The target is an aspartate transaminase from bacteria, possibly a single domain of the enzyme. The site combines helical surface, bearing both nonpolar and acidic side chains, with neighboring loops and strands.

Target sequence: MPEGAFYVYPNIAGLLGQTSPNGKTIETDDDFVSYLLESQGVATVQGSAFGLSPHFRISYATGTDVLEDAMERITKACAALS

The binder is a nanobody, numbered sequentially rather than by an antibody scheme.

Starting sequence: EVQLVESGGGLVQPGGSLRLSCAASGGDLTKYGMGWFRQAPGKEREFVAAIFKNGGMTAYADSVKGRFTISADNSKNTAYLQMNSLKPEDTAVYYCAKLSIVRHFDWGQGTLVTVSS

Co-folded model of the target and the binder:
Amino acid sequence: MPEGAFYVYPNIAGLLGQTSPNGKTIETDDDFVSYLLESQGVATVQGSAFGLSPHFRISYATGTDVLEDAMERITKACAALS
Amino acid sequence: EVQLVESGGGLVQPGGSLRLSCAASGGDLTKYGMGWFRQAPGKEREFVAAIFKNGGMTAYADSVKGRFTISADNSKNTAYLQMNSLKPEDTAVYYCAKLSIVRHFDWGQGTLVTVSS
């Protein structure tokens, strides 16, 4: 039985209240997941979908290179928040 | 050009603690993240922890959650990984990485952590 797929669950509590370049305030993990998809094309799963707000889930089941690419895109999205 | 220097590795008994440091020359950590990865012999490099936006967002691999804490001191351009309750399976070379806006990570040379009785 797998111990779990390869997931990371970043905690975004410290980002809540910040505003995207599109003028939207990030108030929930749903908001952040939408922002990440719109700004960087990274599809992730909001924590509300699995009962762990304010987190989101990144899958990298095929290897850490997928996670590294996602982390680069997430870095860019976070740097743009104000 | 960014250089990353890891330090703090060593030999420790199971249950012990170590604090890793990753000092970056250049860059602005308020705009970028820092991450820790590790590679055990014969295995692929795996994610350990990351910190973004001066602690606004943190992430941990399930295997270290609750035992490891990542932090950063932006005035020193340095990230830290506090490792508690160490287990033999934590034995690996630990690499820090500057998580860049441009598609690439800057990697350090690695610091060896050995957890053994």
């Amino acid at each position: 039985m797998p111990e779990g797929a390869f997931y990371v669950y970043p905690n975004i509590a410290g980002l809540l209240g910040q505003t995207s370049p599109n003028g939207k305030t990030i108030e929930t993990d749903d908001d952040f997941v939408s922002y990440l998809l719109e700004s960087q094309g990274v599809a992730t799963v909001q924590g509300s979908a699995f009962g762990l707000s304010p987190h989101f889930r990144i899958s990298y089941a095929t290897g850490t290179d997928v996670l590294e690419d996602a982390m680069e895109r997430i870095t860019k999205a976070c740097a743009a928040l104000s | 050009e960014v250089q990353l220097v890891e330090s703090g590795g060593g030999l420790v008994q199971p249950g012990g603690s170590l604090r890793l440091s990753c000092a970056a020359s250049g860059g602005d950590l308020t705009k970028y993240g820092m991450g820790w990865f590790r590679q055990a012999p014969g295995k692929e490099r795996e994610f350990v922890a990351a910190i973004f936006k001066n602690g606004g967002m943190t992430a941990y691999a399930d295997s270290v959650k609750g035992r490891f804490t990542i932090s950063a001191d932006n005035s020193k351009n340095t990230a830290y990984l506090q490792m508690n309750s160490l287990k033999p399976e934590d034995t690996a070379v630990y690499y820090c990485a500057k998580l860049s806006i441009v598609r690439h990570f800057d990697w350090g040379q690695g610091t060896l952590v050995t957890v053994s009785s």

Nothing here was measured: all structures and effects on binding are computed. Each mutant is built on the best design so far, called the reference, and compared with it. The first reference is the starting design, which the model cannot place reliably on the target.

What happens when V102I lengthens a nonpolar side chain in the binder's CDR3?

Result: The mutant ranks far better and becomes the reference. A credible pose appears, with I102 against the target's helical E68 and E72. The extra carbon may help cover the nonpolar stems of these glutamates.

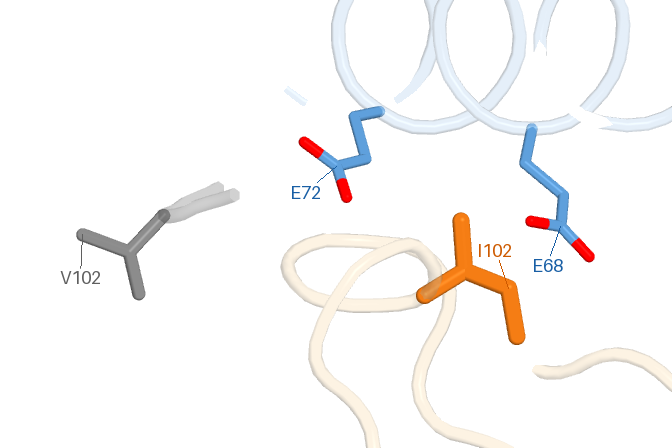
V102I beside the target's E68 and E72, with the old binder overlaid on the new pose, the old side chain gray, the new one orange and target residues blue. Throughout, dashed lines are the polar contacts of just the one model drawn; the discussion ignores those that don't recur across predictions.

How does A59P, in CDR2, compare?

Result: It ranks far worse and is dropped. A59 rests against the target's P10, whereas the mutant has no reliable pose. Proline's ring and missing amide hydrogen may distort this stretch of backbone.

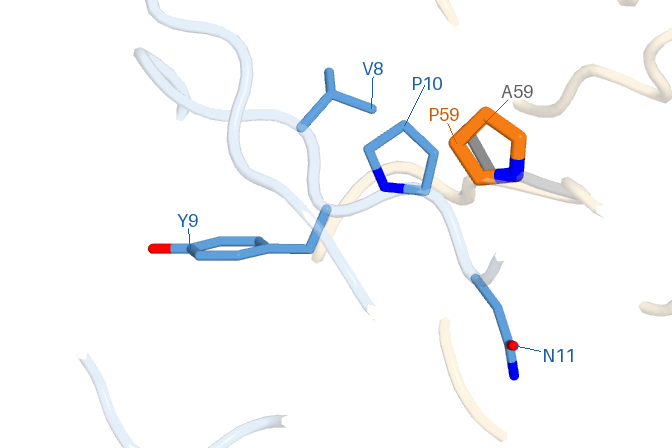
A59P overlaid on the earlier pose, near target residues V8 to N11.

What about two larger aromatics in CDR2, F52W/T58Y?

Result: The pair ranks far better, and both substitutions are carried forward. W52 keeps phenylalanine's contact with the target's M71 and T75, gives up I74, and adds a hydrogen bond to T75. Y58 retains the backbone hydrogen bond to the target's N11 while adding packing and further hydrogen bonding there. Either substitution, or both, could be responsible.

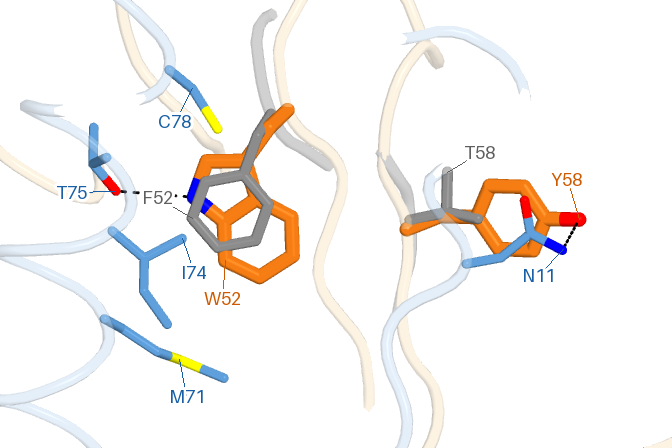
F52W/T58Y with the target's N11, M71, I74, T75 and C78.

How does Y32P/R103Y, spanning CDR1 and CDR3, fare?

Result: The ranking is about the same, so the reference stays. P32 lies against the target's T75 as tyrosine does, and position 103 only grazes the target's E72 with either side chain. Little is exchanged in this pose.

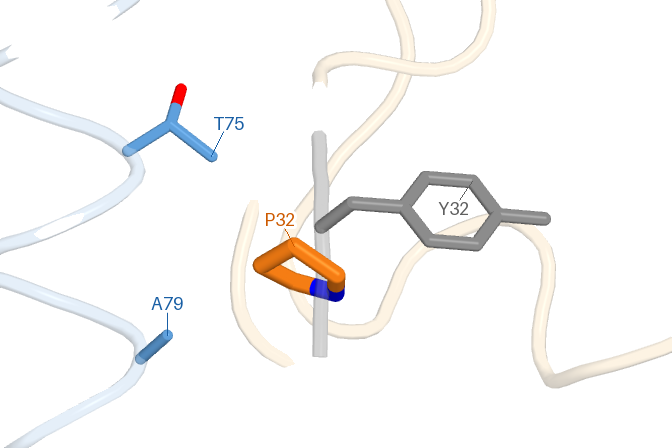
Y32P near the target's T75 and A79.

What does Y32N/G56T do, in CDR1 and CDR2?

Result: It leaves the ranking essentially level and is not kept. N32 nearly loses touch with the target's T75. G56 makes backbone hydrogen bonds to the target's G14 and L15; threonine keeps only the G14 bond but also packs there. Gains and losses may cancel.

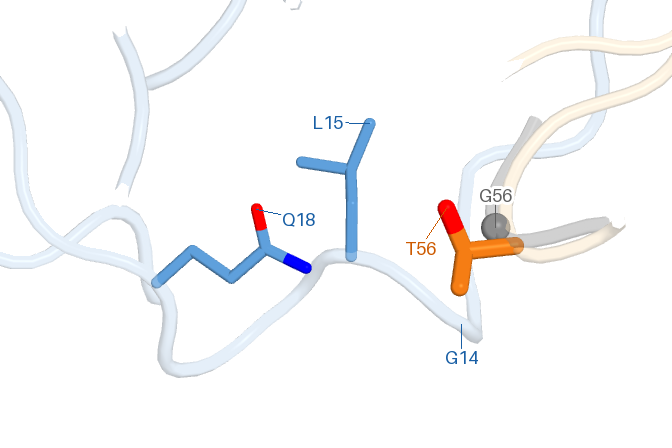
G56T with the target's G14, L15 and Q18.

And W52Q/G56A, both in CDR2?

Result: This mutant is a poorer predicted binder. Q52 still hydrogen-bonds to the target's T75 and reaches C78, but leaves M71. A56 packs against the target's G14 and L15 while losing the backbone bond to L15. Since the previous mutant tolerates losing that bond, the missing aromatic ring is a plausible, unproven cause.

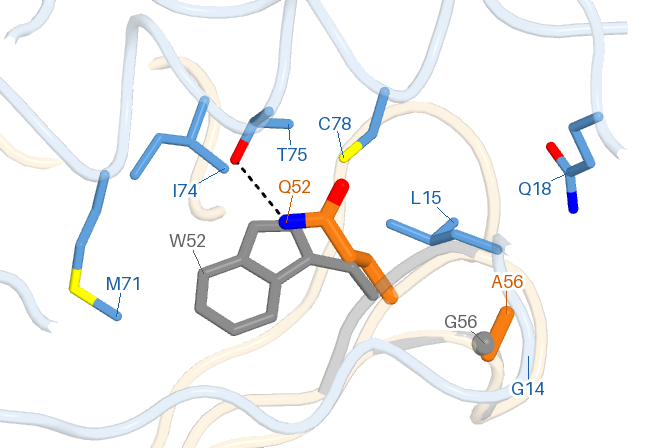
W52Q/G56A with target residues including G14, L15, M71, T75 and C78.

What follows from shortening a CDR3 side chain with I101V?

Result: The mutant ranks better and becomes the reference. I101 lies against the target's T75 and K76, while valine merely brushes E72. However, the binder's I102 now meets the target's E68, and R103 meets E68 and D69. The benefit probably comes from the loop settling differently.

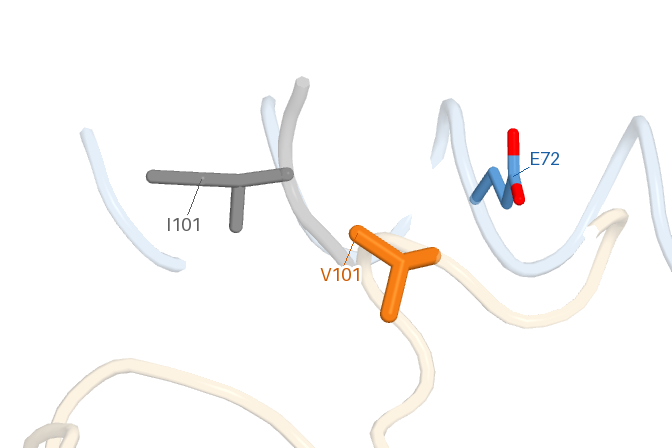
I101V near the target's E72, with the old binder overlaid on the new pose.

What if R103L removes a charge from that loop?

Result: The substitution is predicted to destabilize the complex greatly. In this reference, R103 packs against the target's E68 and D69 and forms salt bridges with D69 and E72. Leucine cannot pair with those acids and scarcely reaches E72. The earlier tolerance of tyrosine may reflect how little R103 contributes in that older pose.

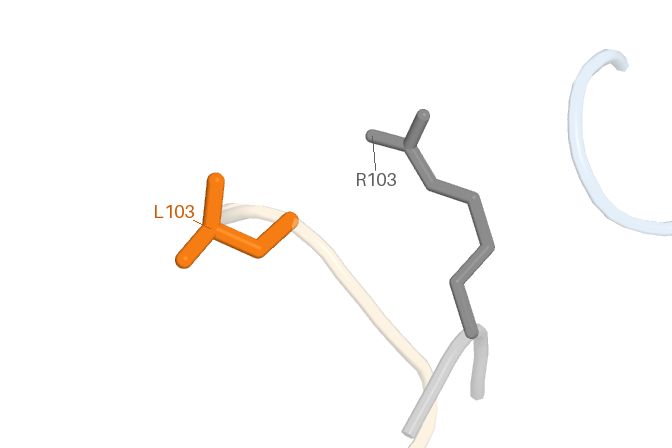
R103L, with the old binder overlaid on the new pose and no target residue close enough to draw.

How does Y58R fare in CDR2?

Result: It ranks worse. Arginine preserves the backbone bond to the target's N11 but loses tyrosine's packing and additional hydrogen bond, and the binder's G56 loses its bond to the target's L15. The aromatic side chain seems to suit this loop better.

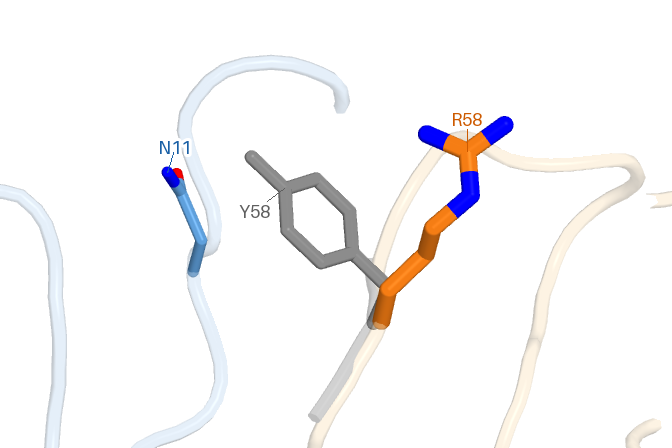
Y58R beside the target's N11.

What happens when L99K adds a positive charge to CDR3?

Result: The mutant is a far poorer predicted binder. Leucine packs against the target's T75; lysine also reaches E72 and K76, but forms no salt bridge. The binder's I102 and R103 both stop packing on the target's E68. A charge close to K76 may be unwelcome, and touching more residues evidently does not compensate.

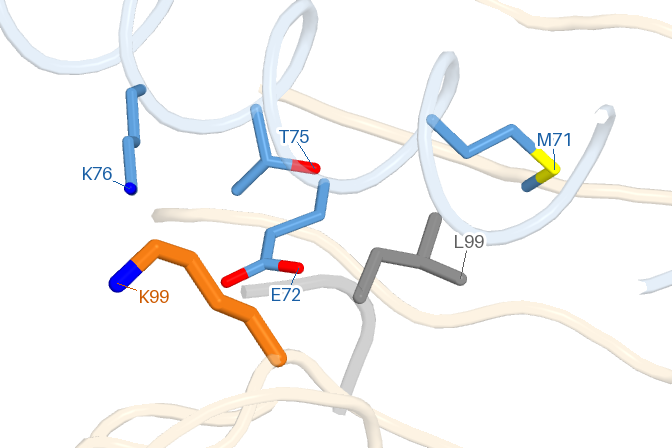
L99K with the target's M71, E72, T75 and K76.

What about lysine nearby, with V101K?

Result: The ranking hardly moves, and valine stays. Both side chains only skim the target's E72, which suggests that position 101 is now peripheral enough to accept a charge without profiting from it.

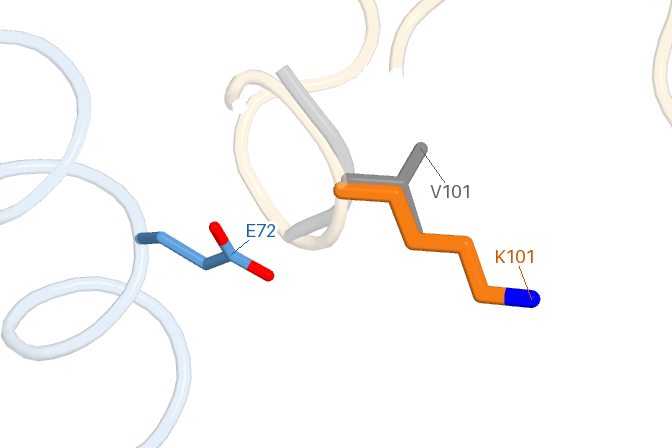
V101K near the target's E72.

How does M57I/L99Q, in CDR2 and CDR3, compare?

Result: It ranks far worse. M57 nestles among the target's P10, I12, L15, F32, F56, I74 and C78; the shorter, branched isoleucine loses P10, F56 and I74. Q99 keeps contact with the target's T75 and adds E72, but CDR3 packing on E68 and D69 is lost. Both substitutions could contribute.

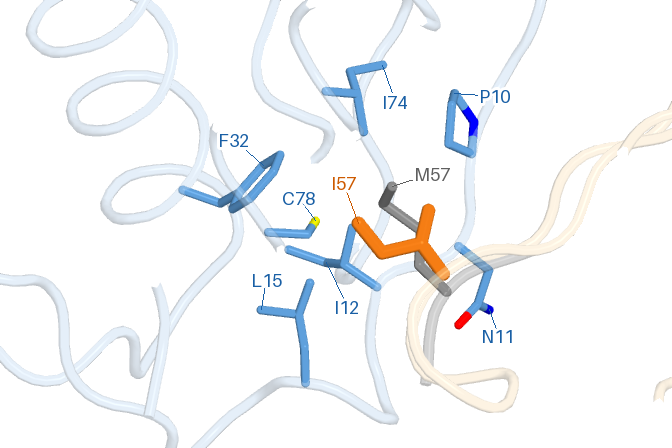
M57I among target residues including P10, I12, L15, F32, I74 and C78.

What does G56Q/Y58P do to CDR2?

Result: A large destabilization of the complex is predicted. Q56 trades the backbone bonds to the target's G14 and L15 for packing on G14 and a hydrogen bond to Q18. P58 keeps packing and backbone bonding with the target's N11, but lacks tyrosine's additional bond. The binder's K53 also loses its bond to the target's C78 backbone. The loop may fit less well, though neither substitution can be singled out.

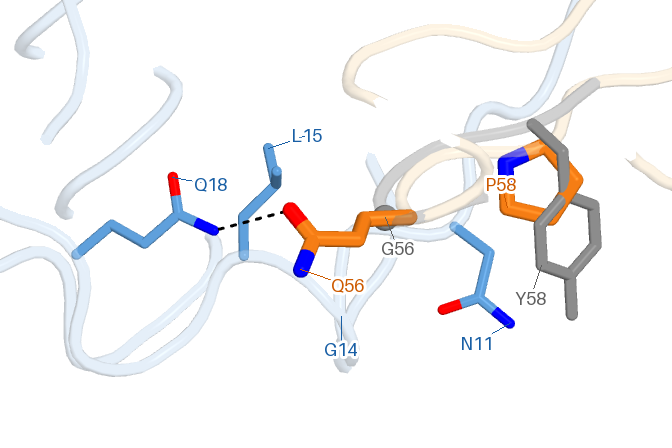
G56Q/Y58P with the target's N11, G14, L15 and Q18.

What if L99A trims the CDR3 leucine?

Result: The mutant ranks worse. Alanine is too short for more than glancing contact with the target's M71, E72 and T75. CDR3 packing on the target's E68 is lost, as in the lysine and glutamine mutants, so leucine may help position the whole loop.

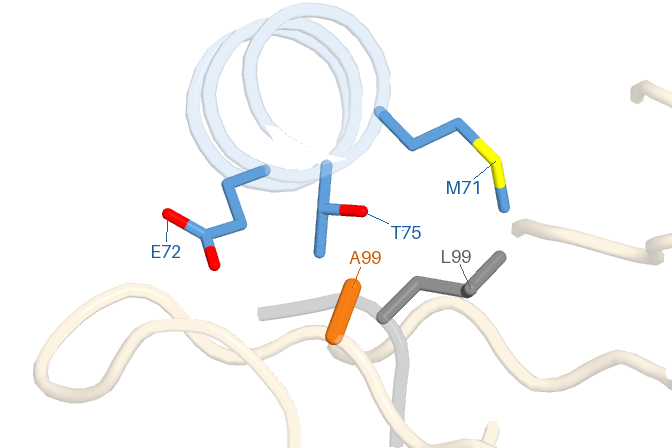
L99A near the target's M71, E72 and T75.

How does a larger side chain fare in CDR2 with A59L?

Result: It ranks far worse. Leucine extends alanine's contact with the target's P10 to V8 and Y9, so lost contacts do not explain the drop. Together with the proline mutant, this suggests a tight spot that suits a small, ordinary residue.

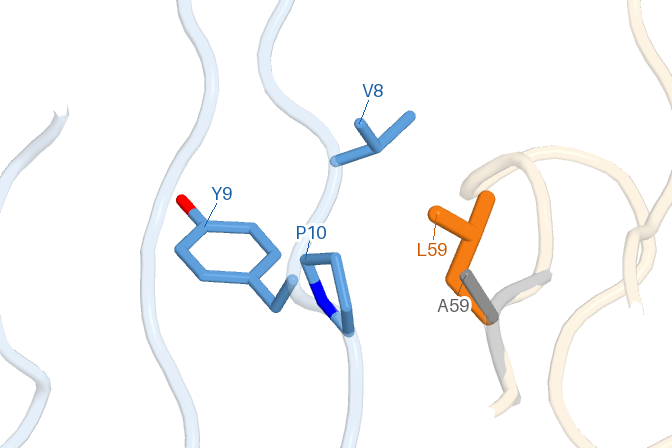
A59L with the target's V8, Y9 and P10.

What comes of Y58P/R103K, in CDR2 and CDR3?

Result: This is a much poorer predicted binder, with no dependable pose. It replaces both the tyrosine at the target's N11 and the arginine paired with D69 and E72. Lysine keeps the charge, but with proline introduced alongside it, its own suitability remains unknown.

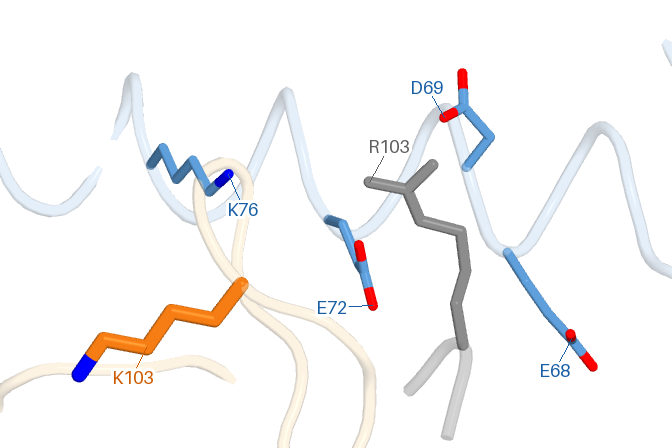
R103K overlaid on the earlier pose, near the target's E68, D69, E72 and K76.

The best design overall is F52W/T58Y/I101V/V102I. It ranks far better than the start and has a confidently predicted interface.

Final sequence: EVQLVESGGGLVQPGGSLRLSCAASGGDLTKYGMGWFRQAPGKEREFVAAIWKNGGMYAYADSVKGRFTISADNSKNTAYLQMNSLKPEDTAVYYCAKLSVIRHFDWGQGTLVTVSS

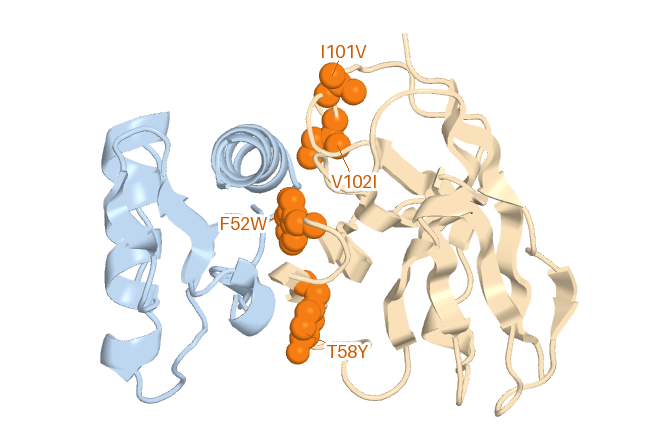
The final complex, with the target pale blue, the binder pale orange and the side chains that differ from the start as orange spheres.

For this target, the predictions favor a CDR2 that combines backbone hydrogen bonding with close packing. That means tryptophan at 52 against the target's M71 and T75, flexible methionine at 57 in the nonpolar pocket, tyrosine at 58 beside N11, and small alanine at 59 against P10. Glycine at 56 bonds to the target's G14 and L15, though threonine is tolerated in one pairing. The binder's K53 hydrogen-bonds to the target's Q18, C78 and L81, and framework F37 and F47 add packing, but none of these is varied.

In CDR3, the predictions favor leucine at 99 against the target's T75, isoleucine at 102 against E68, and arginine at 103 facing the acidic D69 and E72. Position 101 does better with valine than isoleucine and also accepts lysine. The changes to avoid, on this computed evidence, are proline or bulk at 59, arginine at 58, charging or shrinking 99, and removing the charge at 103 once it forms salt bridges.